# Minibinder design against a rhodanese-like domain protein from Bdellovibrionota

Target sequence: MSNTMMTLKEFHDSHLKLGKNDVILDVRNPGEYQEAHIANALNIPVTEVGSHADELKKYDHVYIHCKRGGRAKTAFDILSGAGLNNLVCVHDAGMDVWIESGYQVVRG

Starting binder, 92 residues: SREERRRRLLREIEEILREILREHGGRMSSESRRQVRELIRLVQEILRDVNSRRFRRRVRRLMELVSKFLDSDFNDQEFSVRLVRLVMRLQQ

This is the structural model for those sequences.
């Protein structure tokens, strides 16, 4: 098992087919998450993600995304450095393109 | 001591922020440079009294502003990871 990258389009195409022990990780700030997020996504801001490494290690795959890709890459590097090898980074885009593309969101 | 630890971490954060301006300032937008200067001002405010009742609130504000800055046109993962790690230690 090794850490990988994927595009937002690839993530969208597969996100409804994730396994029961996969998690969608949103590393934006809580206000951004509350305004609109992907259903069932877990919110852990990028500035806090390192303290959740042990929890995140238990999933089969952790799909990391943010607003435009930058914070997701930072979280990916931090968690990789903490020894996680189950990471999938949505690196090229995020919730801005998700919303602009008309993909479904949840609020709250 | 907790005070000494807090001051040391804040000074390291300030040093990284100033290094970002020195090494990347010419390639950053005016808005991104303004964000870094605002971060430096907040760090300096926290340094004036690390025992303040407002310390935790100010650190949360710092974390929020760091997250917003990492959403900017600044693109250097080594600096981004270093900055986030220091801010996480400060919260602890």
């Amino acid at each position: 098992m090794s850490n990988t990258m994927m595009t937002l389009k690839e993530f969208h195409d597969s996100h409804l087919k994730l396994g029961k022990n996969d998690v969608i990780l949103d590393v934006r700030n809580p206000g951004e998450y509350q305004e609109a997020h992907i259903a069932n996504a877990l919110n852990i801001p990028v500035t806090e993600v390192g303290s959740h490494a042990d929890e995140l290690k238990k999933y089969d795959h952790v799909y990391i995304h943010c607003k435009r890709g930058g914070r997701a890459k930072t979280a990916f590097d931090i968690l990789s450095g903490a020894g996680l090898n189950n990471l999938v980074c949505v690196h090229d885009a995020g919730m801005d393109v998700w919303i602009e593309s008309g993909y479904q969101v949840v609020r709250g | 001591s907790r005070e000494e630890r807090r001051r040391r971490l804040l000074r390291e954060i300030e040093e990284i922020l100033r290094e970002i301006l020195r090494e990347h300032g010419g390639r950053m937008s005016s808005e991104s440079r303004r964000q870094v200067r605002e971060l430096i001002r907040l760090v300096q405010e926290i340094l004036r009294d690390v025992n303040s009742r407002r310390f935790r609130r100010r650190v949360r504000r710092l974390m929020e502003l760091v997250s917003k800055f990492l959403d900017s046109d600044f693109n250097d993962q080594e600096f981004s990871v270093r900055l986030v790690r220091l801010v996480m230690r400060l919260q602890q």

The binder meets the target through helices 3 and 4. The site includes the target's loop residues Asn29 and Val46 to Glu48, the neighboring Gly50 and Ser51, a basic cluster of Lys67, Arg68 and Arg71, and a helical face running from Lys73 to Ile78.

All structures and effects on binding here are computed, not measured. Each round makes replacements in the current lead, the best design up to that point.

## Round 1: Position 84

Alanine goes in place of the binder's Val84, which packs against target Ile78. Predicted affinity rises relative to the starting design, and this variant becomes the current lead.

Ala84 only grazes target Val46, Thr47, Thr74 and Ile78. Binder Met88 now reaches target Ser51, binder Gln77 switches its hydrogen bond from target Thr74 to Asp77, and binder Asp71 loses its salt bridge to target Lys67. A smaller side chain probably lets helix 4 settle more comfortably.

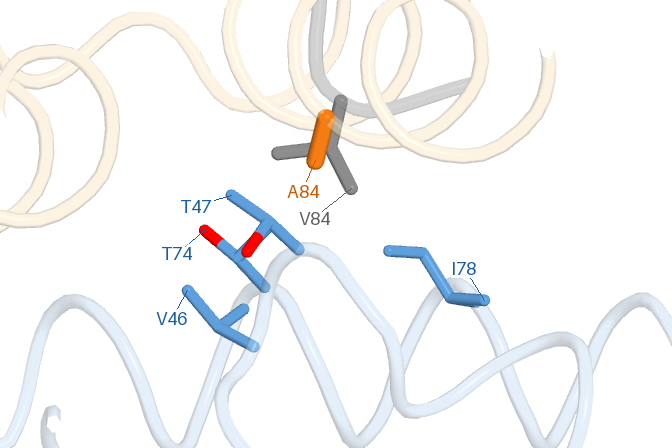
Alanine in place of Val84 near target Val46, Thr47, Thr74 and Ile78, with the old side chain gray, the new one orange and the target blue. Each close-up shows one of several predicted models, with close polar atoms joined by dashes; a bond that most other predictions lack is treated as absent in the text.

## Round 2: Position 71

Glutamine goes in place of the binder's Asp71, which forms salt bridges with target Arg68 and Arg71 and packs against Lys67 and Arg71. Against the current lead, the variant loses heavily on predicted affinity.

Gln71 hydrogen-bonds to both arginines, but a neutral amide cannot form salt bridges, which likely explains the loss.

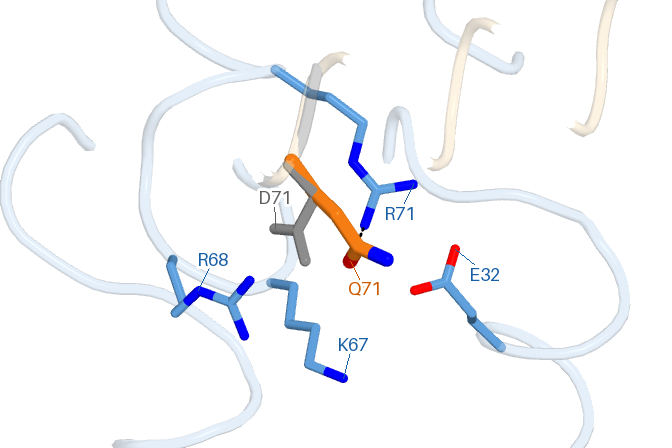
Glutamine in place of Asp71, with target Lys67, Arg68 and Arg71.

## Round 3: Position 71

Serine goes in place of the binder's Asp71, the partner of the two target arginines. In the model, the binder appears to hold the target far less tightly.

Ser71 makes much the same contacts as glutamine, and binder Gln77 regains its bond to target Thr74. Small and large neutral residues both fare poorly, which points to the missing charge.

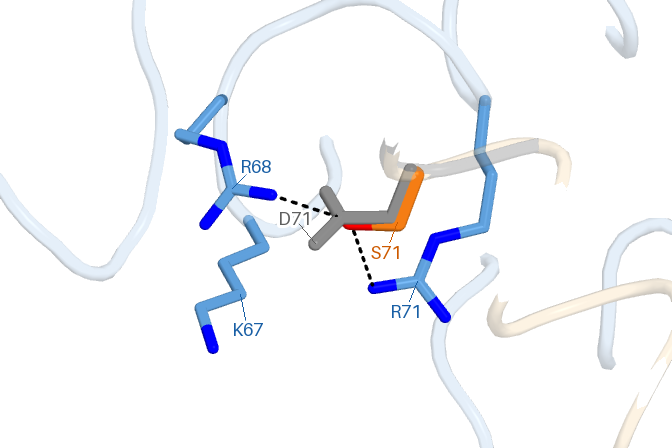
Serine in place of Asp71, with target Lys67, Arg68 and Arg71.

## Round 4: Position 88

Isoleucine goes in place of the binder's Met88, which lies across target Glu48, Gly50 and Ser51. Modeling suggests that the binder loses affinity.

Of those three, Ile88 keeps only Glu48. New contacts from binder Gln77 to target Thr74 and binder Val87 to target Thr47 do not compensate. The shorter, branched side chain seems to lack methionine's reach.

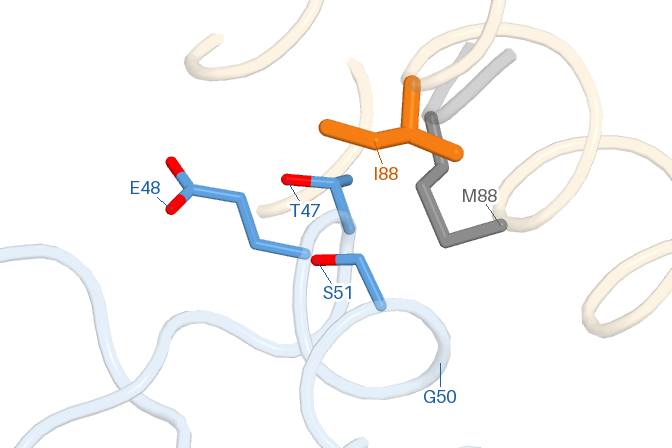
Isoleucine in place of Met88, with target Glu48, Gly50 and Ser51.

## Round 5: Position 88

Arginine goes in place of the binder's Met88, over the same Glu48, Gly50 and Ser51 patch of the target. The complex is predicted to form far less readily.

Arg88 touches all three residues, so lost contacts do not explain the result. It forms no salt bridge with Glu48, and partly burying an unpaired charge may be the cost.

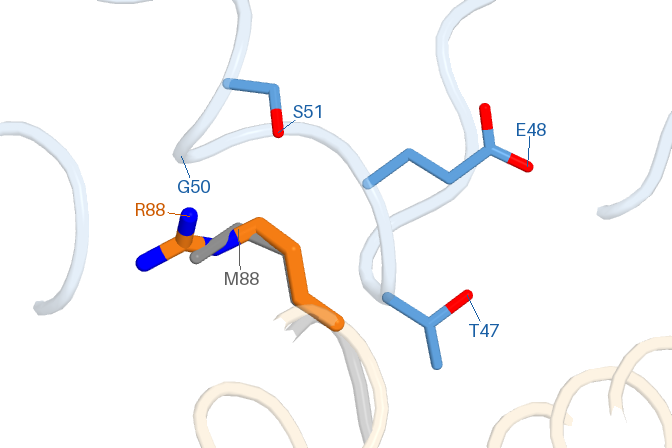
Arginine in place of Met88, with target Glu48, Gly50 and Ser51.

## Round 6: Position 71

Asparagine goes in place of the binder's Asp71, which sits in the target's basic cluster. Predicted affinity falls sharply relative to the current lead.

Asn71 preserves the packing on target Lys67 and Arg71 and hydrogen-bonds to both arginines, but the salt bridges are gone. Because asparagine nearly matches aspartate in shape, this is the clearest sign that the charge matters.

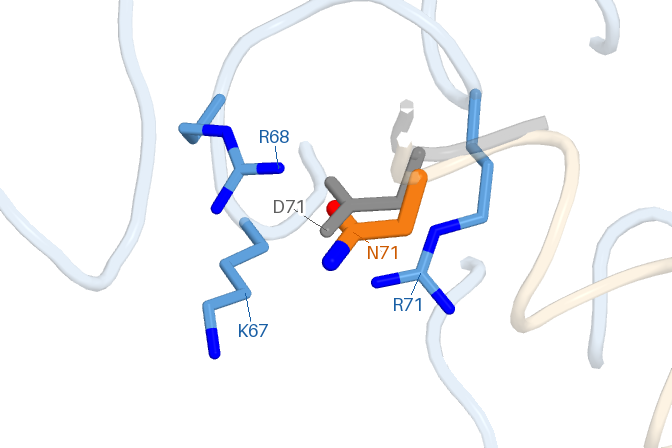
Asparagine in place of Asp71, with target Lys67, Arg68 and Arg71.

## Round 7: Position 92

Glycine goes in place of the binder's terminal Gln92, which brushes target Ser51. The variant loses to the current lead on predicted affinity.

Gly92 has no lasting contact with the target. So faint a contact hardly explains the drop, though glycine may also loosen the end of helix 4.

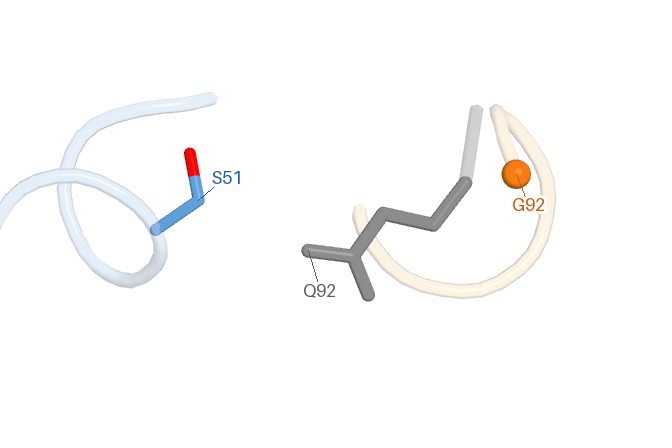
Glycine in place of Gln92, with target Ser51.

## Round 8: Positions 63, 70 and 77

The binder takes glutamine in place of Met63 and glutamate in place of both Leu70 and Gln77. Met63 packs on target Thr47 and Glu48, Leu70 grazes Val46, Gly70 and Arg71, and Gln77 hydrogen-bonds to Asp77 and the Lys73 backbone. With these replacements, the modeled binder appears to bind far less tightly.

No reliable binding pose emerges. Glu70 may put charge in a sheltered spot, and Glu77 may repel target Asp77, but the effects cannot be separated.

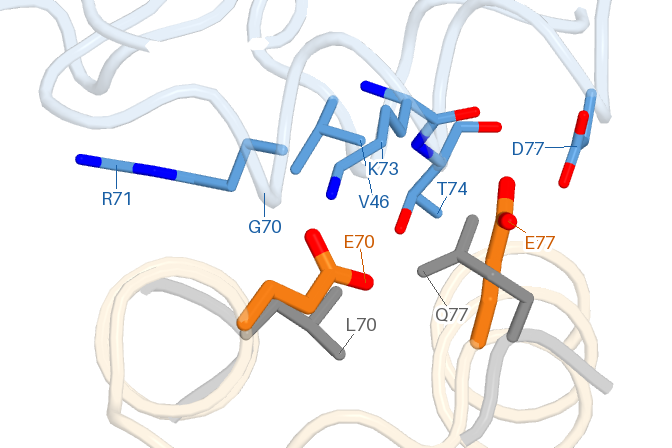
Glutamate in place of Leu70 and Gln77, overlaid on the earlier design's pose, with target Val46, Arg71, Lys73 and Asp77.

## Round 9: Positions 71, 77 and 88

The binder takes glutamate in place of Asp71, tyrosine in place of Gln77 and leucine in place of Met88. The old residues contact, respectively, the target's basic cluster, Lys73 and Asp77, and the patch from Glu48 to Ser51. Modeling suggests a large loss of affinity.

Glu71 keeps both salt bridges. Tyr77 holds target Lys73 but not Asp77, and both Leu88 and binder Met63 lose target Glu48, while binder Val87 gains Thr47. No single replacement can be blamed.

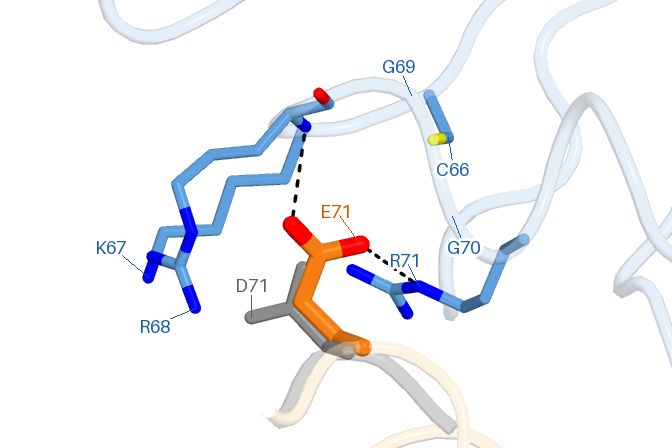
Glutamate in place of Asp71, with target Lys67, Arg68 and Arg71.

## Round 10: Position 84

Arginine goes in place of the binder's Ala84, which lightly touches target Val46, Thr47, Thr74 and Ile78. The complex is expected to form much less readily.

The model finds no dependable pose. A long, charged side chain probably cannot fit this tight, largely nonpolar space.

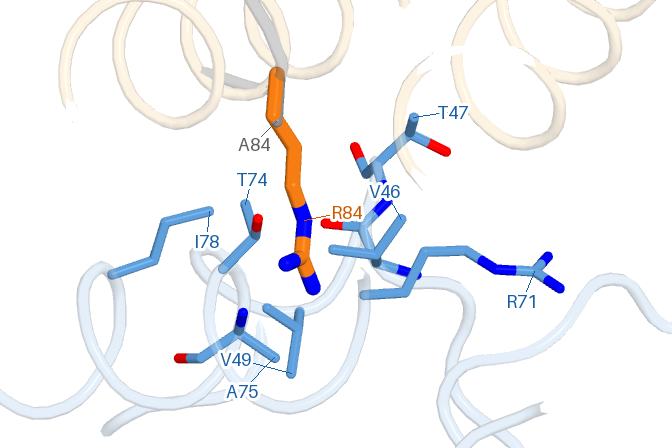
Arginine in place of Ala84, overlaid on the earlier design's pose, with target Val46, Thr47, Thr74 and Ile78.

## Round 11: Position 71

Glutamate alone goes in place of the binder's Asp71, which bridges target Arg68 and Arg71. Predicted affinity falls, though less steeply than with the neutral replacements.

Glu71 keeps the salt bridge to Arg71 and hydrogen-bonds to the backbone of both arginines, but loses the bridge to Arg68. Retaining the charge seems to limit the damage, while the extra methylene probably worsens the fit.

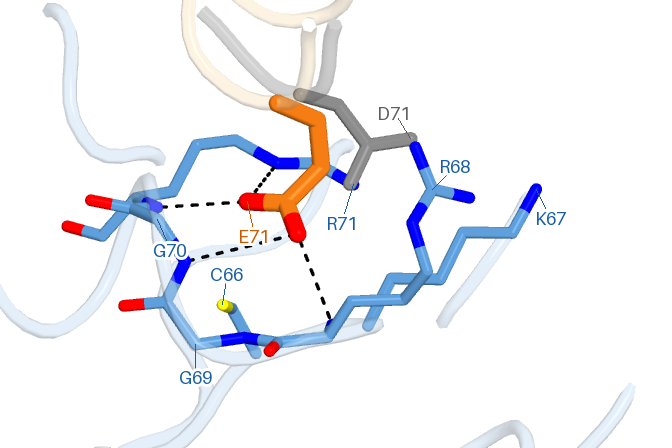
Glutamate in place of Asp71, with target Lys67, Arg68 and Arg71.

## Round 12: Position 84

Methionine goes in place of the binder's Ala84, which sits just off target Val46, Thr47, Thr74 and Ile78. Against the current lead, the variant loses on predicted affinity by a wide margin.

Its placement on the target is uncertain. Methionine is uncharged and flexible, so together with the valine and arginine results, this suggests that size is the constraint.

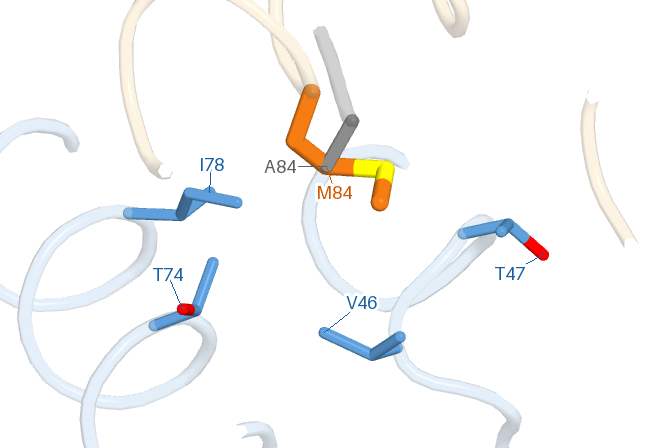
Methionine in place of Ala84, with target Val46, Thr47, Thr74 and Ile78.

## Round 13: Position 85

Leucine goes in place of the binder's Arg85, which makes only glancing contact with target Ile78. In the model, the binder appears to bind more tightly, and this variant becomes the current lead.

Leu85 packs against Ile78. It likely covers that hydrophobic side chain better than a mobile, charged arginine can.

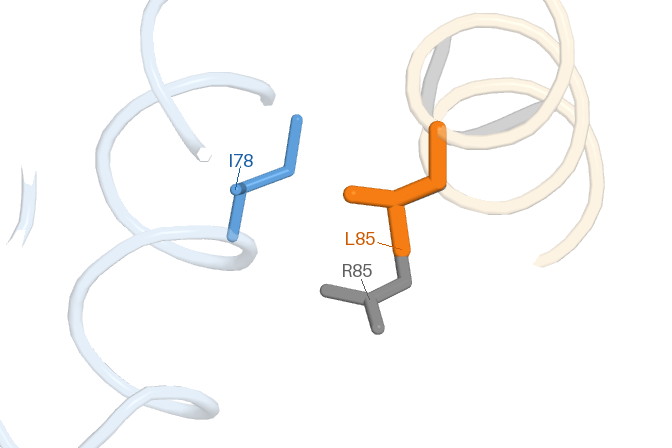
Leucine in place of Arg85, with target Ile78.

## Round 14: Position 77

Serine goes in place of the binder's Gln77, which hydrogen-bonds to target Asp77 and the Lys73 backbone. Modeling suggests that the binder roughly retains its affinity, and the current lead keeps its glutamine.

Ser77 preserves only the bond to Asp77, so the bond to Lys73 appears dispensable.

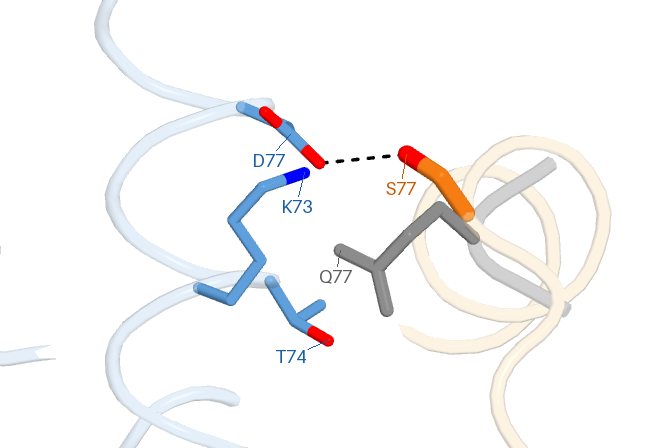
Serine in place of Gln77, with target Lys73, Thr74 and Asp77.

## Round 15: Positions 28, 63 and 68

The binder takes isoleucine in place of Met28, alanine in place of Met63 and glutamate in place of Lys68. Met28 lies in a loop with no stable target contact, Met63 packs on target Thr47 and Glu48, and Lys68 brushes target Asn29. The complex is predicted to form more readily, and all three replacements enter the current lead.

Ile28 stays clear of the target, Ala63 only skims Thr47, and Glu68 still brushes Asn29. Binder Val87 now packs on Thr47, and binder Gln91 hydrogen-bonds to its backbone. Alanine may make room for helix 4, and glutamate may suit the nearby basic cluster, but no replacement is tested alone.

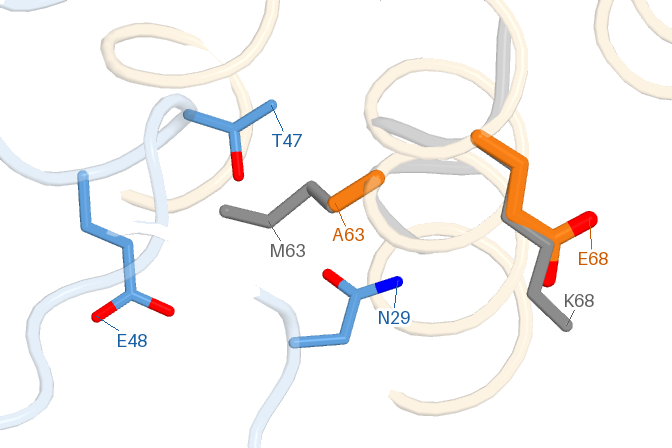
Alanine in place of Met63 and glutamate in place of Lys68, with target Asn29, Thr47 and Glu48.

## Round 16: Positions 64, 70 and 71

The binder takes glutamine in place of both Glu64 and Asp71, and isoleucine in place of Leu70. Glu64 makes a backbone hydrogen bond with target Asn29, Leu70 grazes Val46, Gly70 and Arg71, and Asp71 bridges the arginines. Predicted affinity drops far below that of the current lead.

Gln64 loses the Asn29 bond, Ile70 packs on target Arg71, and Gln71 forms no salt bridges. Given round 2, the lost charge at 71 could be enough to explain this.

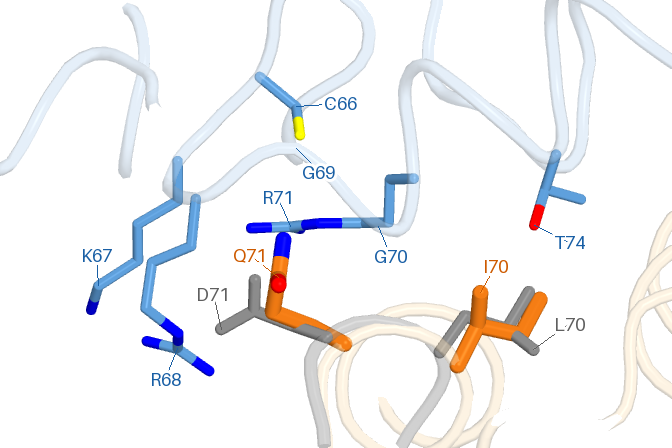
Isoleucine in place of Leu70 and glutamine in place of Asp71, with target Lys67, Arg68, Arg71 and Thr74.

## Round 17: Positions 64, 70 and 80

The binder takes methionine in place of Glu64, valine in place of Leu70 and tyrosine in place of Ser80. Glu64 bonds to target Asn29, Leu70 lies lightly against Val46, Gly70 and Arg71, and Ser80 skims Thr74. The variant loses heavily to the current lead on predicted affinity.

Val70 packs on target Arg71 and Tyr80 on Thr74, but Met64 loses the Asn29 bond. Binder Asp71 also loses its Lys67 packing and backbone bond with Arg68. Together, the replacements may nudge it out of position.

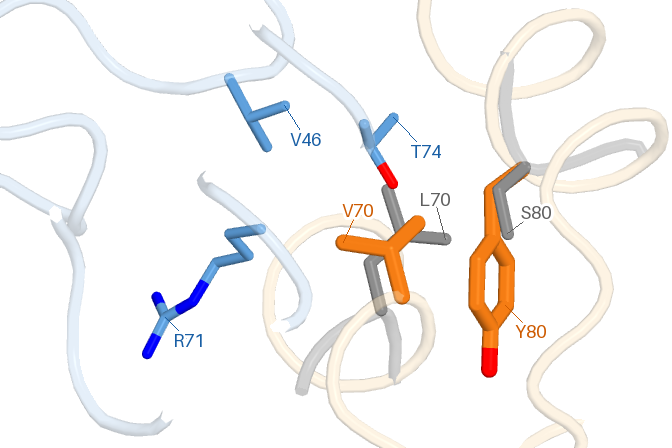
Valine in place of Leu70 and tyrosine in place of Ser80, with target Val46, Arg71 and Thr74.

## Round 18: Position 70

Asparagine goes in place of the binder's Leu70, which lightly contacts target Val46, Gly70 and Arg71. The modeled binder appears to bind much less tightly.

Asn70 grazes the same residues plus Thr74, and binder Asp71 stops packing on target Lys67. These small shifts explain little. Leucine may provide nonpolar shelter for the neighboring salt bridges or stabilize the binder's own helices.

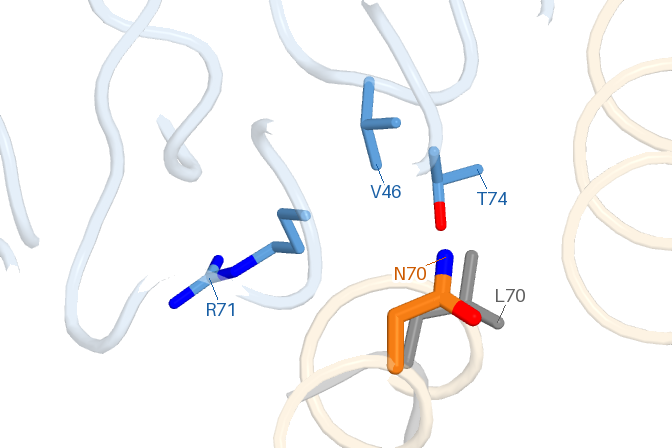
Asparagine in place of Leu70, with target Val46, Arg71 and Thr74.

## Round 19: Positions 68, 71 and 85

The binder takes serine in place of Glu68, tyrosine in place of Asp71 and proline in place of Leu85. Glu68 brushes target Asn29, Asp71 pairs with the arginines, and Leu85 packs on Ile78. Modeling suggests that the binder loses a great deal of affinity.

No trustworthy pose results. Tyrosine removes the charge at 71 and proline probably disrupts helix 4, though their shares of the loss are unknown.

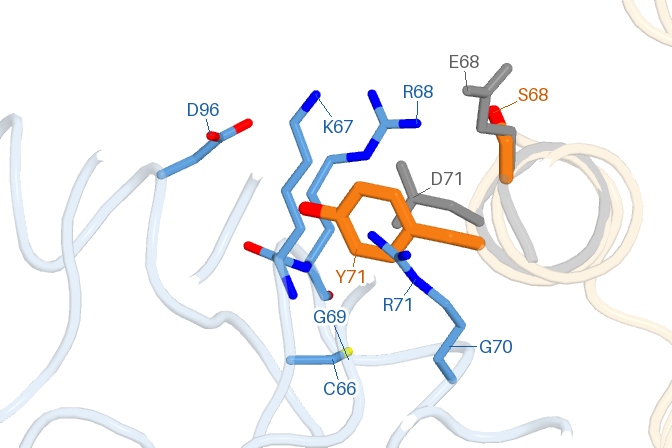
Serine in place of Glu68 and tyrosine in place of Asp71, overlaid on the earlier design's pose, with target Lys67, Arg68 and Arg71.

## The final design

The best design is the round 15 variant, carrying Ile28, Ala63, Glu68, Ala84 and Leu85. Its interface is confidently modeled, and its predicted affinity is far above that of the starting binder.

Final sequence: SREERRRRLLREIEEILREILREHGGRISSESRRQVRELIRLVQEILRDVNSRRFRRRVRRLAELVSEFLDSDFNDQEFSVRLALLVMRLQQ

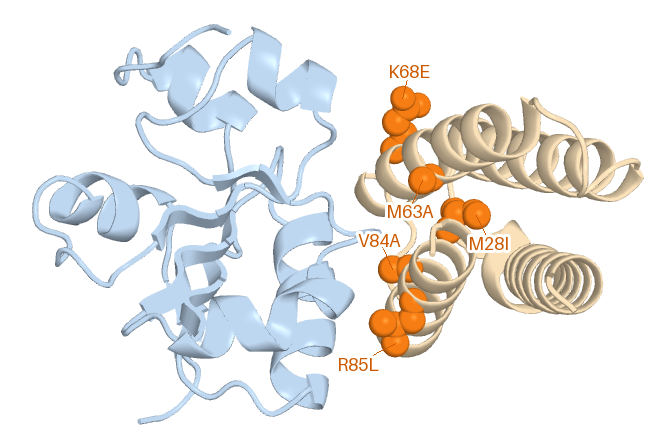
The final complex, with the target pale blue, the binder pale orange and the side chains that differ from the start as orange spheres.

## What this target wants from a binder

The predictions favor aspartate at binder position 71, paired with target Arg68 and Arg71, with leucine beside it at 70. On helix 4, they favor a small alanine at 84, leucine at 85 joining Val81 against target Ile78, and methionine at 88 spanning target Glu48, Gly50 and Ser51. Position 77 accepts glutamine or serine, both of which hydrogen-bond to target Asp77.

In the final model, binder Val66, Val87 and Gln91 surround target Thr47, while binder Glu64 and Ser67 bond to target Asn29, although none is tested alone. Ile28, Ala63 and Glu68 are supported only as a set.

The predictions argue against a neutral or longer residue at 71, asparagine at 70, bulk at 84, isoleucine or arginine at 88, and glycine at 92.